Client: The target is tRNA methyltransferase from Parageobacillus caldoxylosilyticus.

Target sequence: MNFYQQLVQQKLKTITPEELVSYSHDYNIPLTVEQAKKILHIARTNKINVFDPQERKKWVKELAKITSPQVAKKANELFLKFVNKK

Starting minibinder: HSKEEELRRLKRLLRRLEELKDFLLVMIILYMPAGKEIIKSGKASEEEIEDVEDMIEFLEEWREEVQKEIERVEREIAAL

Modelled complex:
């Protein structure tokens, strides 16, 4: 896992719903503060670091258990595309 | 009976897909300002800048695929 990924994870722990709304406006996504609270709760309770290659393997397995093998397969295909691009 | 079980399964799947879409959005939003700050500092290597850009692209593509799956599941629900 590289330095940027660790920095983003640390920021996820400290960001407020109001800050998320502010950043989301730069991305042209209309969030309310209540939506941001819900989204941050989901992101913080998800303990899988999708940016760590070994954590991504775990995440693909867990996703297949809780959603569908089709979504897990597509996520893994996109990951391999990203890795192979380099 | 079996339609009701399938509907519950599809609704549960839909909810989990929406949560995944929201998670990916948070990660994109966090990566964008962190990447800009490091590029602005002048301390980022060419490799680090490329890694940030590639990660954002990966997250955006993944979120698009999740959205396509959401739409597929919604069509299945409508067909019941």
């Amino acid at each position: 896992m590289n330095f940027y990924q660790q920095l983003v994870q640390q920021k996820l722990k400290t960001i407020t719903p109001e800050e998320l709304v502010s950043y989301s406006h730069d991305y042209n996504i209309p969030l309310t503060v209540e939506q941001a609270k819900k989204i941050l709760h989901i992101a913080r309770t998800n303990k899988i670091n999708v940016f760590d290659p070994q954590e991504r393997k775990k995440w693909v397995k867990e996703l297949a258990k809780i959603t569908s093998p089709q979504v897990a397969k597509k996520a893994n295909e996109l990951f391999l595309k990203f890795v192979n691009k380099k | 009976h079996s339609k009701e079980e399938e509907l519950r399964r599809l609704k549960r799947l839909l909810r989990r897909l929406e949560e995944l879409k929201d998670f990916l959005l948070v990660m994109i939003i966090l990566y964008m300002p962190a990447g800009k700050e490091i590029i602005k500092s002048g301390k980022a290597s060419e490799e680090e800048i490329e890694d940030v850009e590639d990660m954002i692209e990966f997250l955006e593509e993944w979120r698009e695929e999740v959205q396509k799956e959401i739409e597929r599941v919604e069509r299945e629900i409508a067909a019941l």

Consultant: All the structures and outcomes we discuss are computed, and none comes from an experiment.

Client: What does D51E do in the binder's second helix?

Consultant: It leaves predicted binding about the same, so the starting design remains the reference. Glutamate keeps the charge and adds reach, but neither design has a dependable placement on the target.

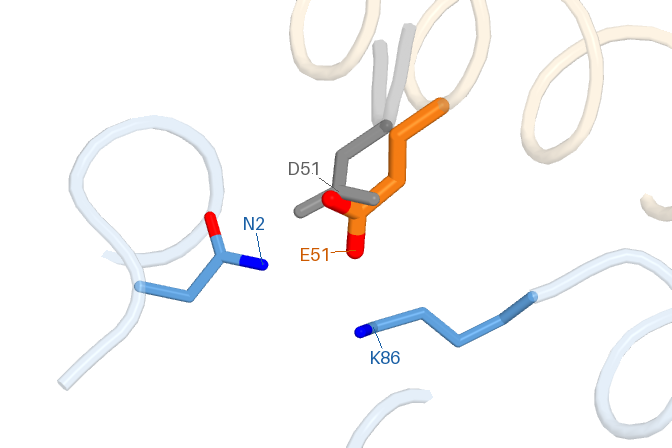
D51E near target Asn2 and Lys86, with the old side chain gray, the new one orange and target residues blue. Throughout, dashed lines are the polar contacts of just the one model drawn; the text goes by what most predictions agree on, which may be fewer bonds.

Client: And W62E, further along that helix?

Consultant: This variant is predicted to weaken binding. Trading a large aromatic ring for a charge may remove useful nonpolar surface, though the docking is too uncertain to say.

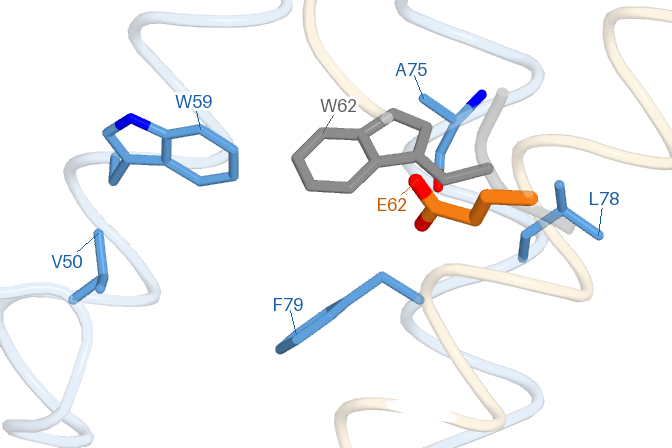
W62E with target Val50, Trp59, Ala75, Leu78 and Phe79.

Client: What about M27L in the first helix?

Consultant: Predicted binding hardly changes, and the reference stays. One hydrophobic side chain replaces another, and the binder's position remains unsettled.

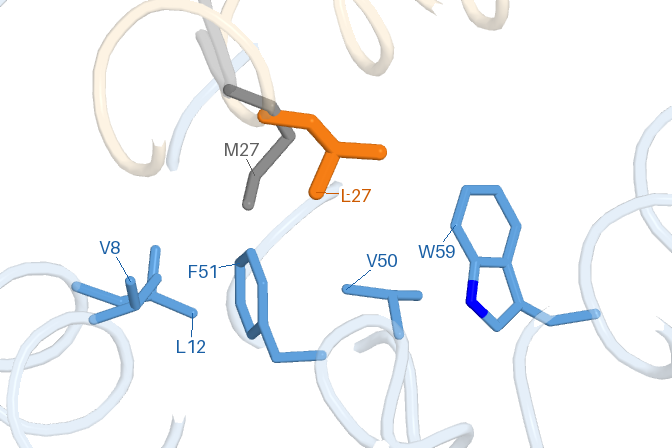
M27L with target Val8, Leu12, Val50, Phe51 and Trp59.

Client: Next door, V26R?

Consultant: Binding is predicted to weaken. A long, charged arginine could be hard to accommodate in place of a compact valine, but there are no reliable contacts to check.

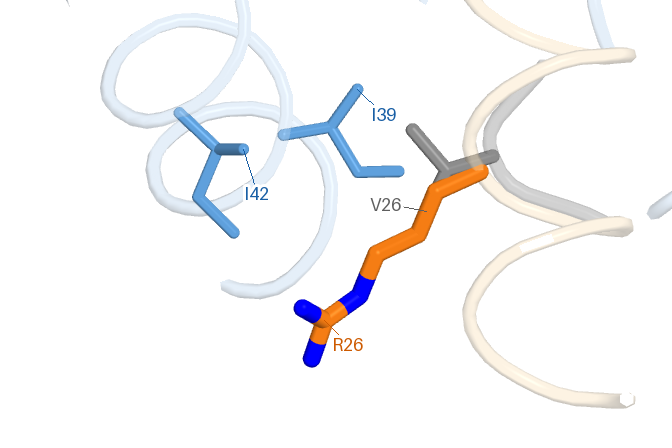
V26R with target Ile39 and Ile42, the old binder overlaid on the new pose.

Client: How does F58K fare in the second helix?

Consultant: It is also predicted to weaken binding. Again a charge replaces a nonpolar group, perhaps costing hydrophobic packing, although the arrangement is still uncertain.

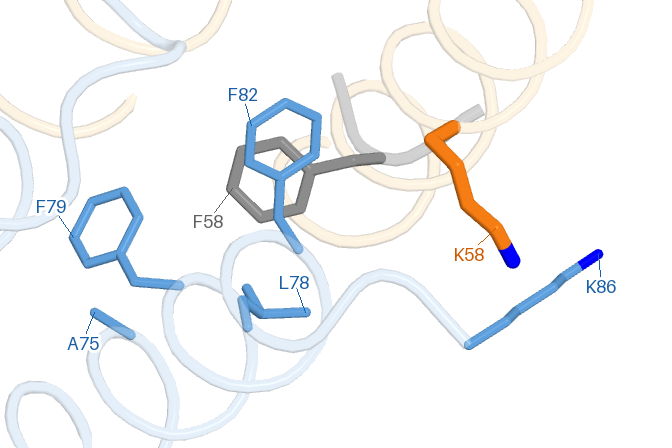
F58K with target Ala75, Leu78, Phe79 and Phe82.

Client: And R16F+L59I, one in each helix?

Consultant: The pair is predicted to weaken binding. One mutation swaps a charge for a ring and the other moves a branch toward the backbone. Without a trustworthy pose, neither can be singled out.

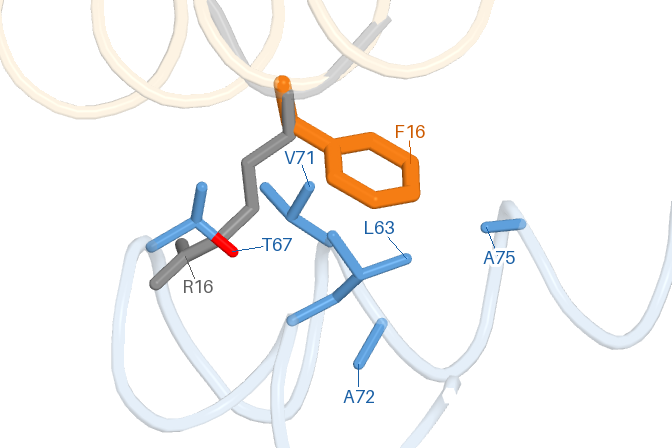
R16F with target Leu63, Thr67 and Val71, the old binder overlaid on the new pose.

Client: What happens with P33V, late in the first helix?

Consultant: It is predicted to strengthen binding and becomes the reference. The binder now takes a defined position, with Val33 against target Lys11 and Tyr23. Valine restores the backbone NH that proline lacks and offers a small nonpolar surface, either of which may help seat the helix.

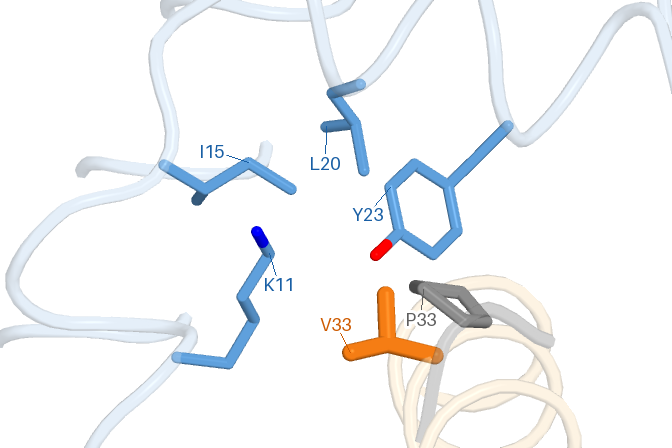
P33V with target Lys11 and Tyr23, the old binder overlaid on the new pose.

Client: And its neighbor, A34V?

Consultant: This is predicted to strengthen binding greatly, so the reference now carries both valines. Ala34 touched target Phe51, whereas Val34 nestles against Tyr4, Leu7 and Val8, probably filling that hydrophobic patch better. Binder Tyr31 gains contact with target Gln5, and the Met32 backbone hydrogen-bonds to target Tyr27, though binder Asp51 loses a hydrogen bond to target Tyr4.

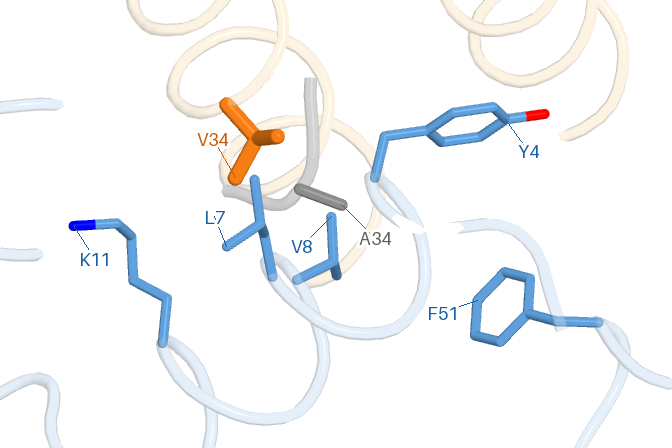
A34V with target Tyr4, Leu7, Val8 and Phe51.

Client: What of M32K in the same stretch?

Consultant: Binding is predicted to weaken sharply. Lysine keeps both the packing and the backbone hydrogen bond with target Tyr27, so the local contacts don't explain it. Elsewhere, binder Ile29 leaves the target's own Ile29, and binder Met55 leaves target Phe51.

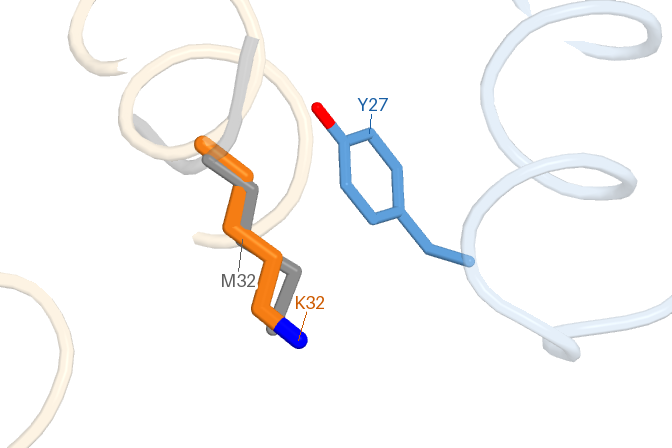
M32K beside target Tyr27.

Client: How about V34A+R72K?

Consultant: Together they are predicted to weaken binding greatly. Ala34 gives up target Tyr4, Leu7 and Val8 for Phe51, and the binder shifts, pulling its Glu19, Asp22 and Phe23 off target Ile42, Ile39 and Ala43. Neither side chain at binder position 72 holds a lasting contact, so losing the valine is the likelier cause.

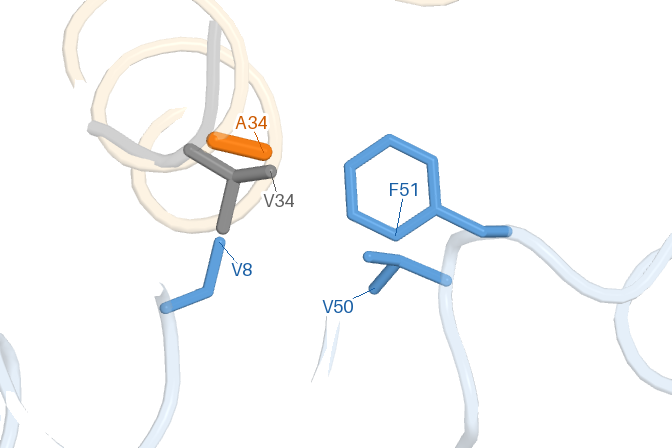
V34A with target Val8, Val50 and Phe51, the old binder overlaid on the new pose.

Client: And I29V, in the first helix?

Consultant: The variant is predicted to weaken binding. Binder Ile29 lies against target Leu20, Ser24 and Ile29, while valine keeps the first two and trades the third for Tyr23. Binder Val26 also loses target Ala43. Isoleucine's extra carbon seems to improve the fit.

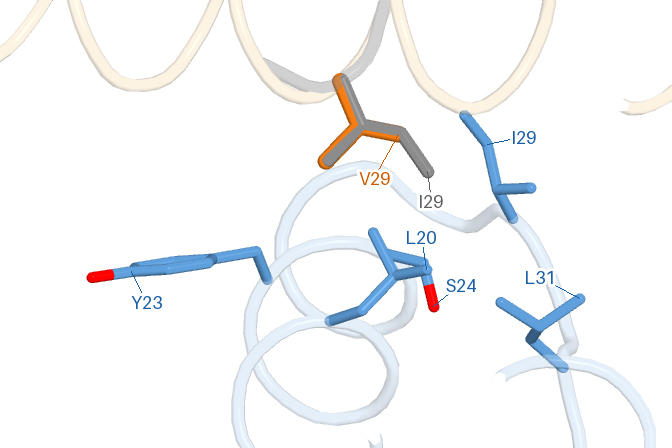
I29V with target Leu20, Tyr23, Ser24 and Ile29.

Client: What does D54E+E57D do to the second helix?

Consultant: It is predicted to weaken binding substantially, despite preserving both charges. Binder position 54 still touches target Phe82, but Asp57 loses the salt bridge Glu57 made with target Lys85. Shorter reach may be responsible, though the two mutations aren't separated.

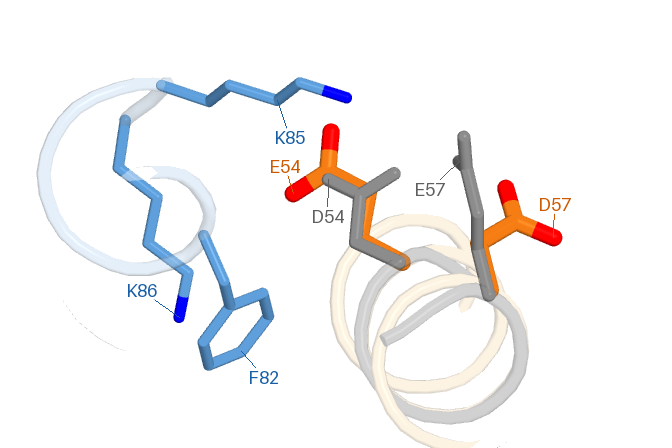
D54E+E57D with target Phe82, Lys85 and Lys86.

Client: And D51E+D54F?

Consultant: Here too, binding is predicted to weaken greatly. Binder Asp51 touched target Tyr4 and formed a salt bridge with Lys86; Glu51 instead hydrogen-bonds to Asn2. Phe54 spreads over target Phe82, Lys85 and Lys86, but binder Tyr31 and Val34 come away from target Tyr4. The added bulk may disturb packing there, although either mutation could contribute.

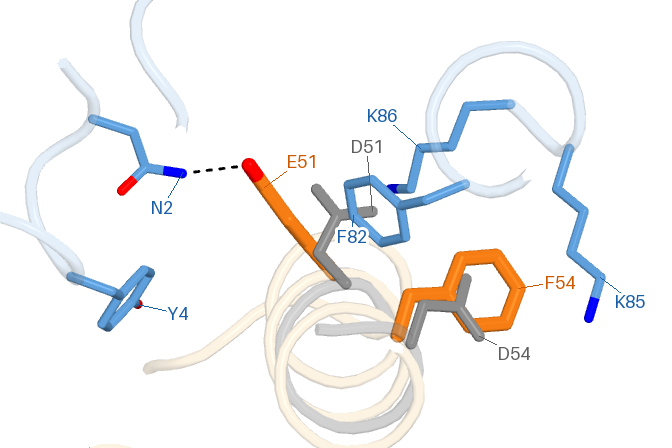
D51E+D54F with target Asn2, Tyr4, Phe82, Lys85 and Lys86.

Client: What about F23H, midway along the first helix?

Consultant: It is predicted to weaken binding severely. Binder Phe23 rests on target Ala43 and Asn46, whereas histidine moves to Leu63, and binder Met27 loses target Phe51. A smaller, more polar ring appears to anchor this stretch less well.

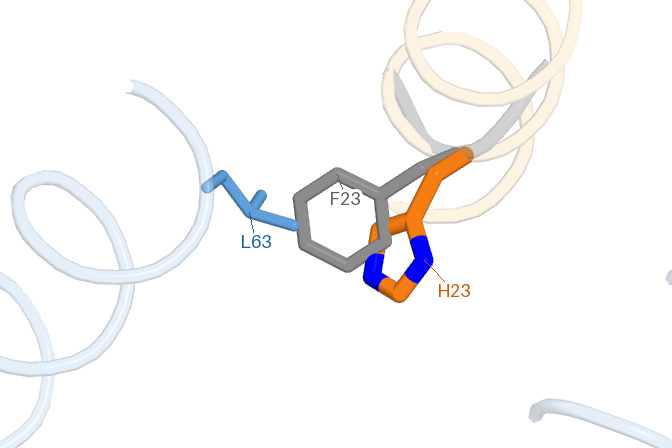
F23H with target Leu63, the old binder overlaid on the new pose.

Client: And the combination V34A+D51E?

Consultant: It is predicted to weaken binding. Binder Glu51 keeps the contacts with target Tyr4 and Lys86 and adds hydrogen bonds to Asn2 and Tyr4. Ala34, however, retains only Leu7 of valine's three target partners. The extra polar contacts apparently don't make up for the lost hydrophobic packing.

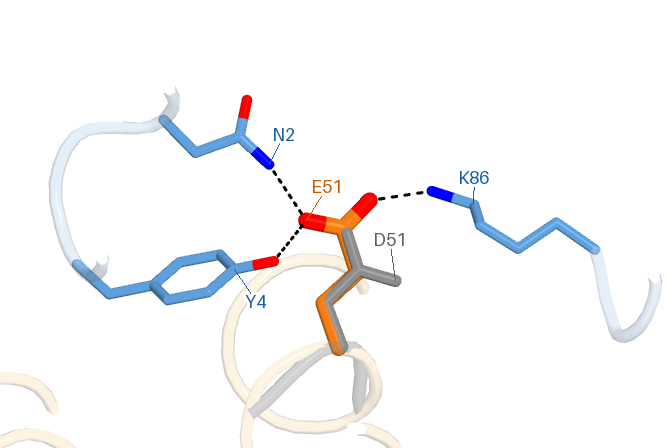
D51E with target Asn2, Tyr4 and Lys86.

Client: How does M32K+W62F turn out?

Consultant: This variant is predicted to strengthen binding greatly and becomes the reference. Phe62 keeps tryptophan's contacts with target Leu63, Ala75 and Leu78, exchanging Val50 for Val71. Lys32 still lies on target Tyr27, without the backbone hydrogen bond. Binder Met27, Asp54 and Met55 gain target Leu12, Val83 and Phe79 respectively, while salt bridges from binder Glu57 and Glu61 disappear.

Since M32K alone was unfavorable, the smaller ring probably drives the gain by letting the helices settle differently. W62F never appears alone, though, so the two may cooperate.

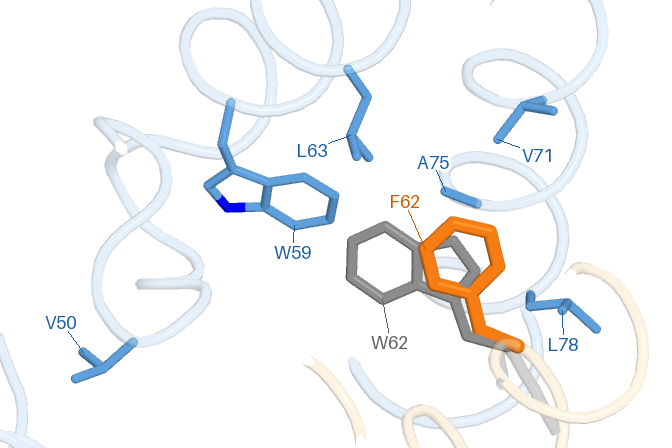
W62F with target Val50, Leu63, Val71, Ala75 and Leu78.

Client: And Y31L+V34S in the first helix?

Consultant: The pair is predicted to weaken binding greatly. Binder Tyr31 touched target Tyr4, Gln5 and Val8 and hydrogen-bonded to Gln5 and the Val50 backbone; leucine has no hydroxyl and keeps only Val8. Small, polar Ser34 merely grazes target Leu7, Val8 and Lys11. Binder Phe23 and Leu24 also lose target Phe51. Both mutations plausibly contribute.

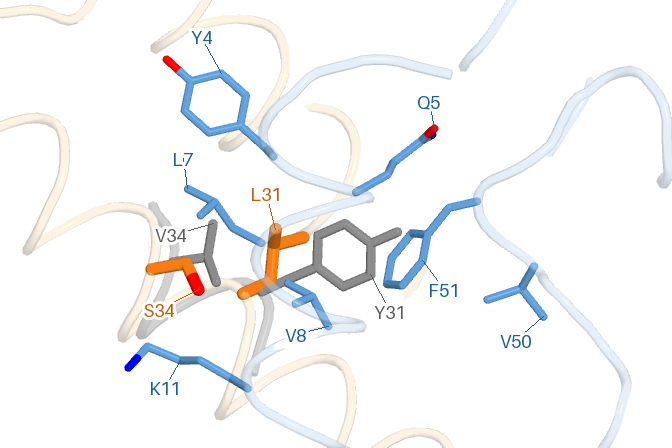
Y31L+V34S with target Tyr4, Gln5, Leu7, Val8 and Val50.

Client: Which design comes out best overall?

Consultant: The one carrying M32K+P33V+A34V+W62F. It has a well-defined modelled interface and is predicted to bind far more strongly than the starting design.

Its sequence: HSKEEELRRLKRLLRRLEELKDFLLVMIILYKVVGKEIIKSGKASEEEIEDVEDMIEFLEEFREEVQKEIERVEREIAAL

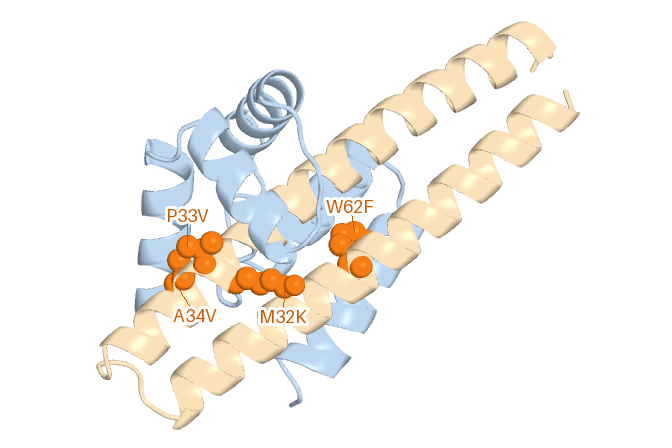
The final complex, with the target pale blue, the binder pale orange and the side chains that differ from the start as orange spheres.

Client: So what does this target want from a binder?

Consultant: The predictions favor closely fitted hydrophobic side chains on both helices. On the first, that means Val34 against target Tyr4, Leu7 and Val8, valine rather than proline at 33 beside target Tyr23, Ile29 against target Leu20, and Phe23 against target Ala43 and Phe51. Binder Tyr31 adds a ring that can also hydrogen-bond. On the second, binder Phe58 and Phe62 cover the nonpolar surface around target Ala75 and Leu78, with phenylalanine at 62 favored over tryptophan, at least alongside Lys32.

The predictions disfavor shrinking binder positions 29 or 34, histidine at 23, and Lys32 without Phe62. Charges at 26, 58 and 62 also look best avoided, though that evidence comes from uncertain poses. Salt bridges to the target's C-terminal lysines can shift or vanish in a better design, so the predictions favor getting the nonpolar fit first.